# Side-chain changes in a minibinder against aminoglycoside nucleotidyltransferase

The target is a bacterial aminoglycoside nucleotidyltransferase.

Target sequence: MKSEDVLQIVTWLERAEIPVWLDGGWGVDALLSQQTRSHSDLDLVVRLEDAGQIEQTLAIYQFAIILNELPTRFVMKDANCRSVDFHTVQQDSSGQLIQVLQDGSPFHYPQDSLAGQGRIDSNVISCITPEAQMLCHTGYNPQAKDIHDVRLLQQYFNLPLPEEYVGVVTGSE

Starting binder sequence: QEPRDAFSAEDNRKLERNVRAMARALAAGDGRDFRRLRHVLRLLLGEYSRAATEASPVYRRMRGEIEEFLR

Here is the predicted structure of the unmutated complex.
């Protein structure tokens, strides 16, 4: 996935009045205003209510759903192997931002997680916040790309390391 | 605040759904989904005492998977 692909896909969705927020590796690089590594796919946070319109909009450009795990997420892919992983969000009854996971449980985003702003090739673009990014890196056995991204988040935004990254970030690059 | 003494029937069902979803995410290589589900698992188990957790019929049945996932 090239930066031009990211901008094209986001432009198509924004022209359809669908708000999107960069997530994942492209979201980290956007927050830094610099591409720091290659990315195979694009991760977007979107509103659950927009899932049908997203499908219709991107179908015009030959994207098709290849994975449907709604309400949690869905993946669309085009004929050129451009893959977009859509993570849905909604507000719970108290107004908190959540993703409903595959077990039906809520994953709670930090307050203001959709307030991030970054840049891809000089274009201002909406992102999840550095705090939300760090939370999304918690848990499972970190991969090299996760360690890379977590180091940058700590360094540039002065965020505390998640427990599973202590010692790994400083020692094993 | 105080750890709860026994899993409710609802939380036993939540635990089973969580562990099955984690197994599917791991098998599919969906590391992001796995991490979020693991976070939920830790919160759920953290509401209960160790004795209550070990007495859960779901935890007993799925202990090997749960311990692997929390490693």
């Amino acid at each position: 996935m090239k930066s031009e692909d990211v901008l094209q896909i986001v432009t198509w969705l924004e022209r359809a009045e669908i708000p999107v927020w960069l997530d994942g590796g492209w979201g980290v690089d956007a927050l830094l205003s610099q591409q720091t590594r290659s990315h195979s796919d694009l991760d977007l946070v979107v509103r659950l209510e927009d899932a049908g319109q997203i499908e219709q909009t991107l179908a015009i450009y030959q994207f098709a759903i290849i994975l449907n795990e709604l309400p949690t997420r869905f993946v669309m892919k085009d004929a050129n192997c451009r893959s977009v992983d859509f993570h849905t969000v909604q507000q719970d009854s108290s107004g908190q931002l959540i993703q409903v996971l595959q077990d039906g449980s809520p994953f709670h985003y930090p307050q203001d997680s959709l307030a991030g702003q970054g840049r891809i090739d000089s274009n201002v673009i909406s992102c999840i916040t550095p705090e939300a990014q760090m939370l999304c890196h918690t848990g499972y056995n970190p991969q090299a790309k996760d360690i890379h991204d977590v180091r940058l988040l700590q360094q540039y935004f002065n965020l505390p390391l998640p427990e599973e990254y202590v010692g790994v970030v400083t020692g094993s690059e | 605040q105080e750890p709860r003494d026994a899993f409710s029937a609802e939380d036993n069902r939540k635990l089973e759904r969580n562990v099955r979803a984690m197994a599917r995410a791991l098998a599919a290589g969906d590391g992001r989904d796995f991490r979020r589900l693991r976070h939920v698992l830790r919160l759920l188990l953290g509401e209960y005492s160790r004795a209550a957790t070990e007495a859960s019929p779901v935890y007993r049945r799925m202990r090997g998977e749960i311990e692997e996932f929390l490693r």

All structures and binding effects here are model predictions, and experiments might show something different.

## 1. L44R

L44, on the binder's second helix, makes no steady contact with the target. With arginine in its place, the variant is predicted to bind much more tightly. R44 forms a salt bridge with target D103, which probably outweighs the loss of binder N18's hydrogen bond to the same aspartate. This variant becomes the current lead.

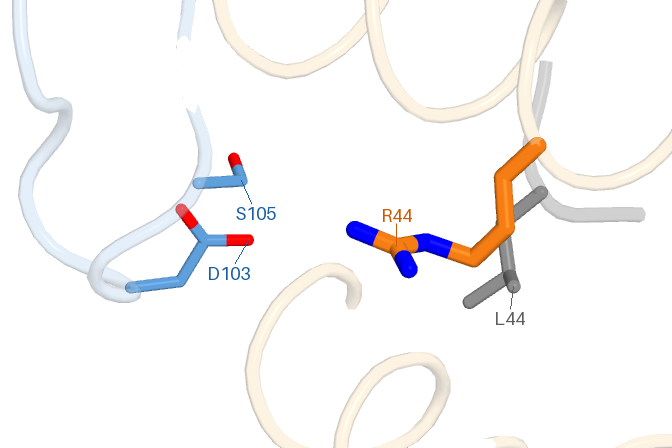
L44R near target D103 and S105, with the old side chain in gray, the new one in orange and target residues in blue. Throughout, dashed lines are the polar contacts of just the one model drawn; the discussion ignores those that don't recur across predictions.

## 2. D33E

Binder D33, on helix 2, forms a salt bridge with target R73 and a hydrogen bond with Q102, while sitting near the like-charged E69. When it becomes glutamate, predicted affinity falls sharply. The variant cannot be placed reliably on the target. Since the charge is unchanged, the extra carbon may be hard to accommodate in this version of the binder.

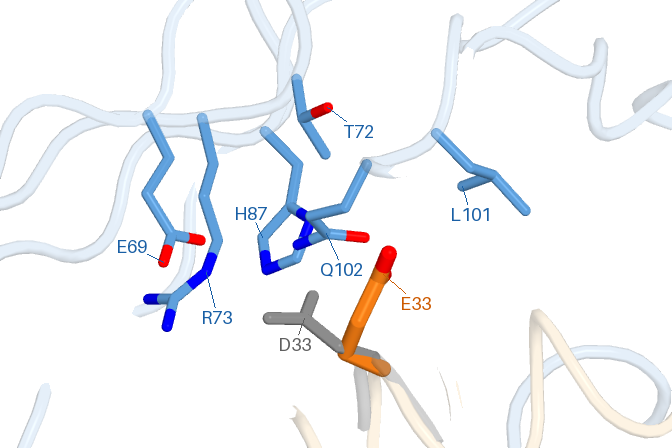
D33E overlaid on the earlier design's pose, with target E69, R73 and Q102.

## 3. R35H

The binder's R35 lies against target H137, T138 and G139 and pairs with D146. Histidine at this helix 2 position is predicted to weaken binding greatly, and no trustworthy complex emerges. Shorter and mostly uncharged, histidine is unlikely to preserve the salt bridge.

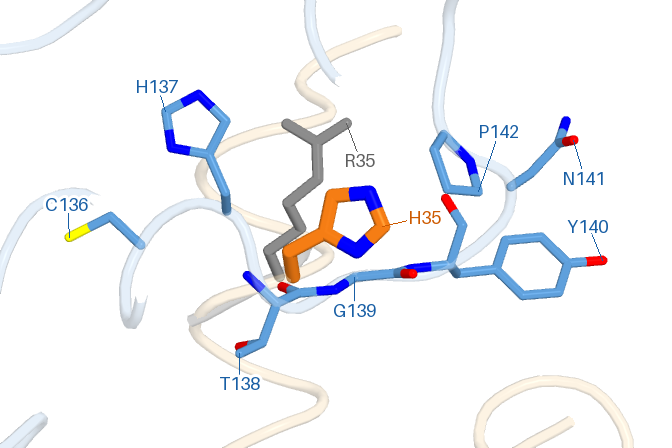
R35H superimposed on the earlier design's pose, beside target H137, T138 and G139.

## 4. L37I

Further along helix 2, binder L37 rests against target L101 and D103. The isoleucine variant is predicted to bind far more weakly, and its position on the target is uncertain. The two side chains are similar in size and hydrophobicity, so shape is the likely cause. Isoleucine branches closer to the backbone, which changes its packing and suits a helix less well.

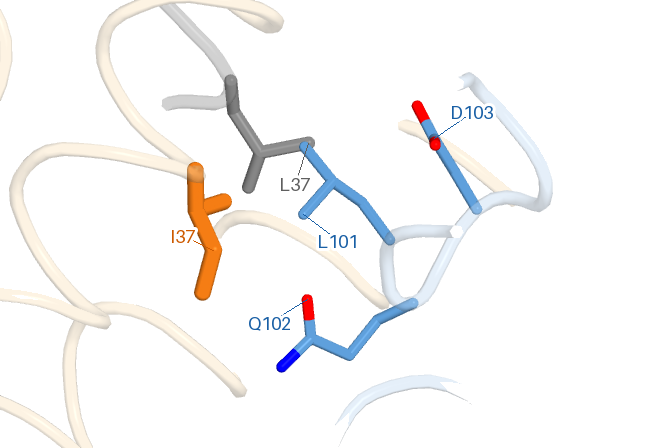
L37I with target L101, Q102 and D103.

## 5. F34W

F34, also on the binder's second helix, packs against target Y140. Enlarging it to tryptophan makes predicted affinity fall steeply. W34 finds no steady partner, and binder L26 loses its own contact with Y140. The bigger ring system appears to disrupt the surface on which that tyrosine sits.

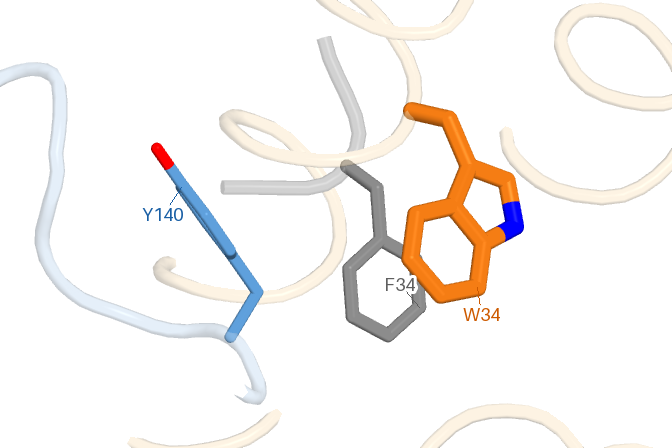
F34W beside target Y140.

## 6. R44H

This mutation puts histidine in place of binder R44, which pairs with target D103. The variant is predicted to bind much more weakly. H44 has no lasting target contact, and binder R32 stops packing against target D43. Binder N18 regains its hydrogen bond to D103, but that seems a poor substitute for the salt bridge. R44 stays.

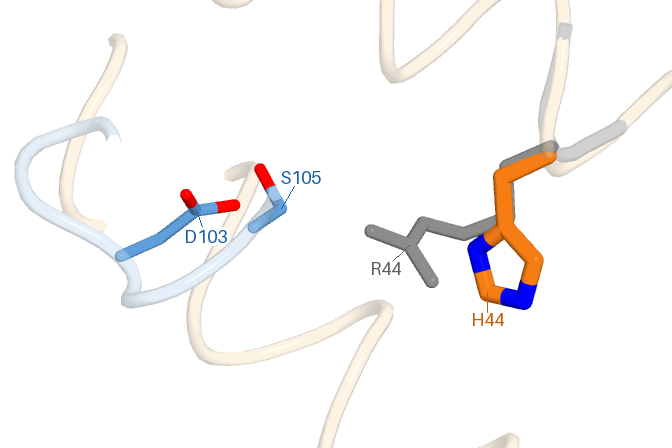
R44H near target D103 and S105.

## 7. R32T

In the current lead, R32 on helix 2 forms salt bridges with target D23 and D43. Changing it to threonine is predicted to weaken binding severely. The bound arrangement is unresolved, but a short, neutral side chain would presumably give up the attraction to both aspartates.

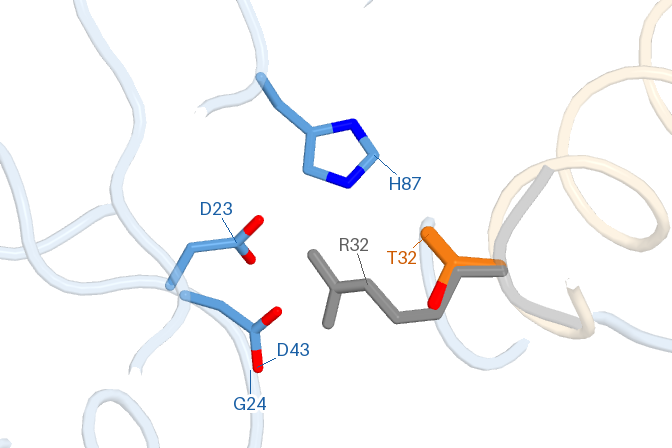
R32T laid over the earlier design's pose, with target D23, D43 and H87.

## 8. R36K

From helix 2, binder R36 pairs with target D23, hydrogen bonds to H87, Q99 and Y109, and lies against L101 and F107. With lysine here, predicted affinity rises.

K36 keeps the hydrogen bonds to target Q99 and Y109 and the packing against L101 and F107. It drops the links to D23 and H87, and binder R32 loses contact with target D43. These losses do not explain the gain, though the slimmer lysine may fit with less strain. The current lead now carries L44R and R36K.

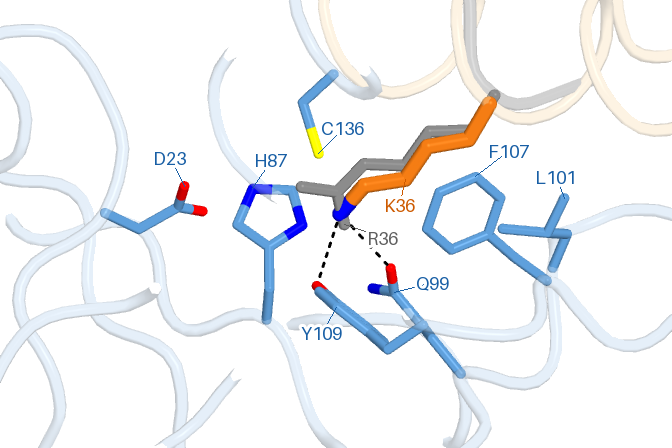
R36K among target D23, H87, Q99, L101, F107 and Y109.

## 9. R32H

Binder R32 now pairs only with target D23. When histidine replaces it, predicted affinity falls. H32 settles against target H87, but the salt bridge is gone. As with threonine, the result suggests that this position benefits from a long, positively charged side chain.

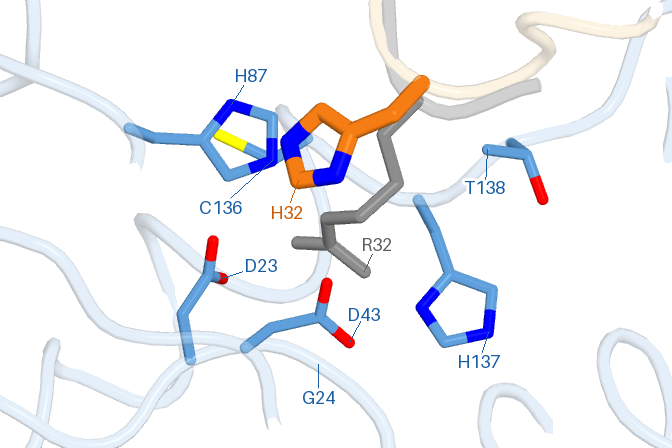
R32H with target D23, D43 and H87.

## 10. N18D

On the binder's first helix, N18 only grazes target D103. Mutating it to aspartate is predicted to weaken binding greatly and leaves no dependable placement on the target. The size hardly changes, so repulsion between the new negative charge and D103 is a plausible cause.

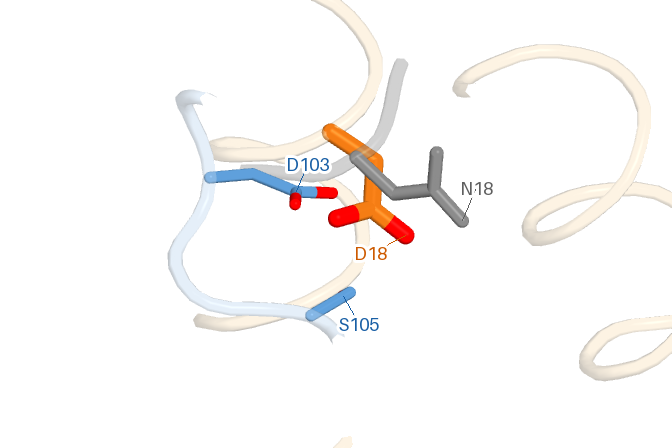
N18D near target D103 and S105.

## 11. K36Y

Binder K36 donates hydrogen bonds to target Q99 and Y109 while leaning on L101 and F107. The tyrosine variant is predicted to bind far more weakly. How it would sit is unclear, but a broad, rigid ring probably cannot follow the path of lysine's flexible chain.

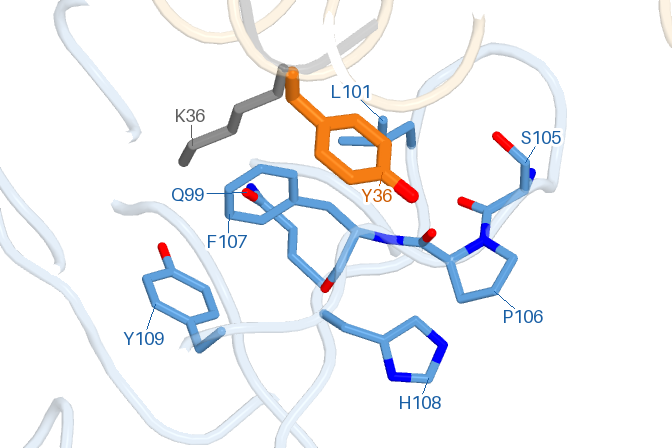
K36Y overlaid on the earlier design's pose, with target Q99, L101, F107 and Y109.

## 12. N18S

Here serine replaces binder N18, which has only marginal contact with target D103. The variant is predicted to bind more tightly. S18 hydrogen bonds to D103, and binder V40 gains packing against target L101 and F107. The smaller side chain may supply a well-placed hydroxyl while letting helix 2 settle closer. N18S joins L44R and R36K in the current lead.

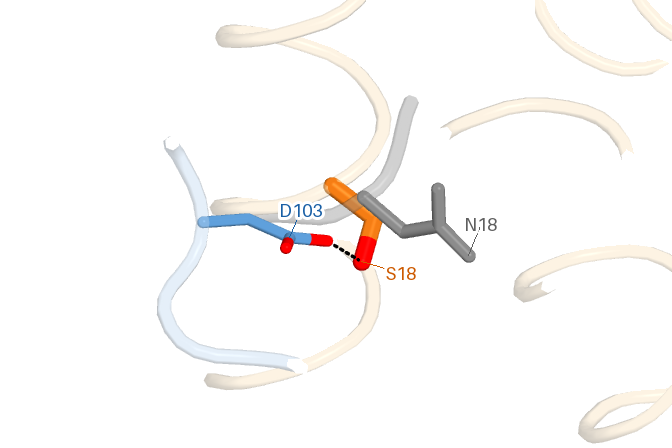
N18S beside target D103.

## 13. K36Y alongside S18

In the current lead, K36 still hydrogen bonds to target Q99 and Y109 and touches L101 and F107. With tyrosine substituted in this background, predicted affinity again falls steeply, and no reliable complex results. The repeat suggests that the ring is a poor fit whether binder position 18 holds asparagine or serine.

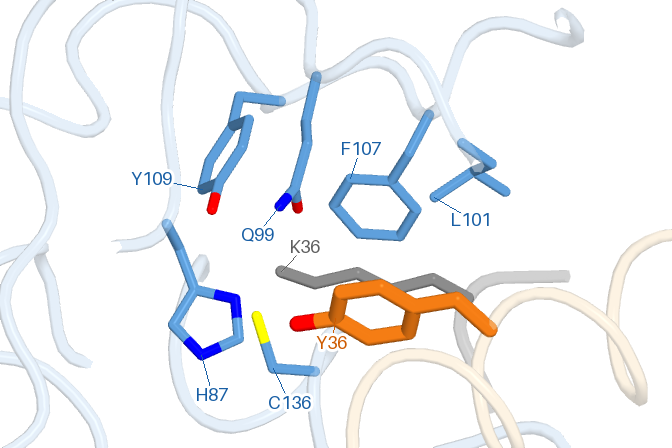
K36Y among target H87, Q99, L101, F107 and Y109.

## 14. D33E alongside S18 and K36

Binder D33 retains its salt bridge to target R73 and its hydrogen bond to Q102. This time, glutamate leaves predicted affinity about the same.

E33 gives up target R73, packs against L101 and Q102, and hydrogen bonds to the Q102 backbone. Binder R32 gains a salt bridge with target D43 and contact with H87, while binder V40 loses touch with target L101. These changes may roughly cancel. The contrast with variant 2 suggests that the cost of a mutation depends on the residues around it. The current lead keeps D33.

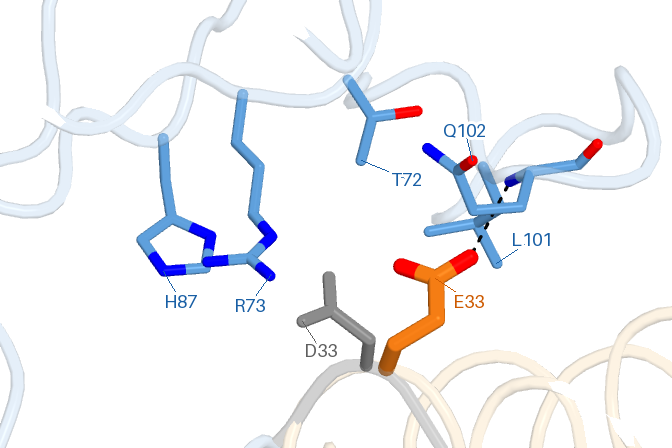
D33E with target R73, H87, L101 and Q102.

## 15. A21M

A21, on the binder's first helix, sits against target Q102 and D103. The methionine variant is predicted to bind about as tightly as the current lead. M21 touches the same residues, binder R17 gains packing against target D103, and binder R24 forms a salt bridge with target E69. There seems to be room for a longer side chain, but the added contacts bring no clear benefit, and A21 stays.

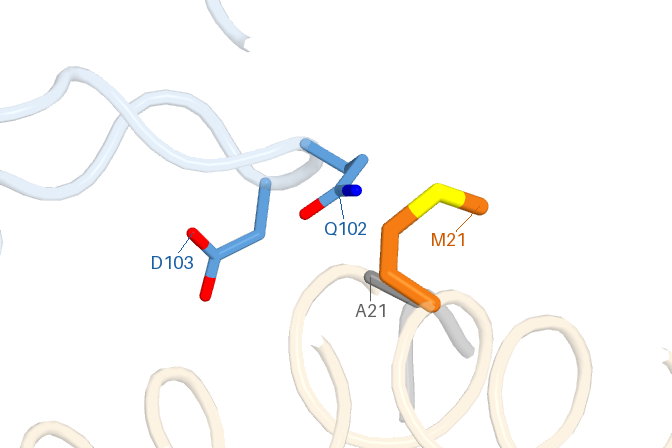
A21M next to target Q102 and D103.

## 16. K36V

Valine replaces binder K36, which contacts target L101 and F107 and hydrogen bonds to Q99 and Y109. The mutation is predicted to weaken binding greatly, and the variant has no well-defined position on the target. Valine is short and has no side-chain donor, so hydrophobic character alone seems insufficient here.

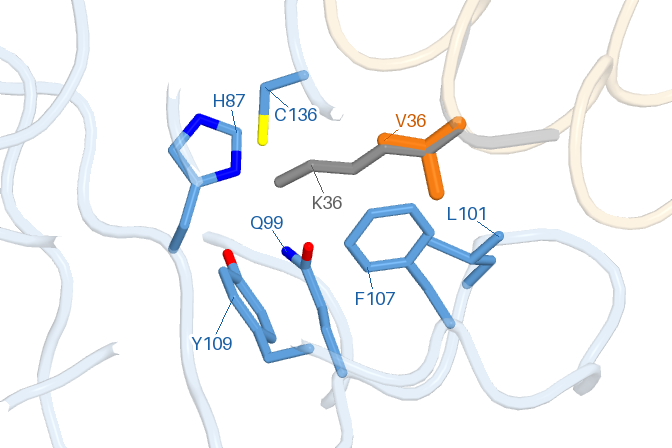
K36V superimposed on the earlier design's pose, with target Q99, L101, F107 and Y109.

## What this target wants from a binder

The best design in the series carries N18S, R36K and L44R and is predicted to bind much more tightly than the starting binder.

Final binder sequence: QEPRDAFSAEDNRKLERSVRAMARALAAGDGRDFRKLRHVLRLRLGEYSRAATEASPVYRRMRGEIEEFLR

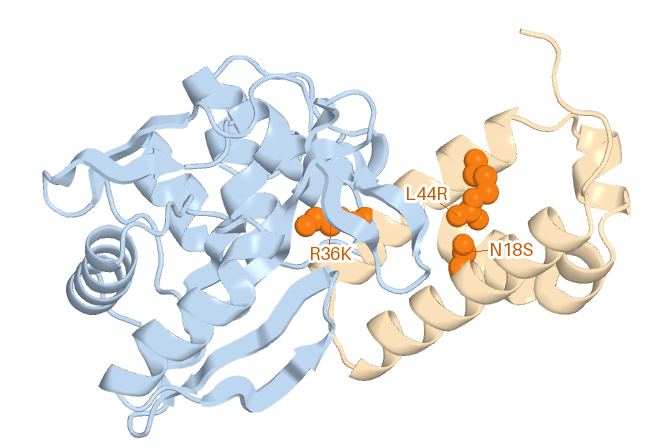
The final complex, with the target in pale blue, the binder in pale orange and the side chains of N18S, R36K and L44R as orange spheres.

The predictions favor an interface built mainly on the binder's second helix, with long, positive side chains reaching the target's aspartates. Binder R32 pairs with target D23, R35 with D146, and R44 with D103, and histidine falls short at all three positions. In the other direction, binder D30 and D33 pair with target R73. Aspartate is the safer choice at 33, since glutamate is tolerated in only one of two backgrounds.

At binder position 36, the predictions favor a long, flexible hydrogen bond donor for target Q99 and Y109, with lysine ahead of arginine and both tyrosine and valine far behind lysine. At binder position 18, they favor a small, neutral donor such as serine, and penalize a negative charge beside target D103.

The packing positions appear sensitive to shape. Binder F34 joins L26 against target Y140, while binder L37 and V40 cover target L101. Position 21 accepts alanine or methionine, but the predictions argue against even the conservative-looking swaps to tryptophan at 34 and isoleucine at 37.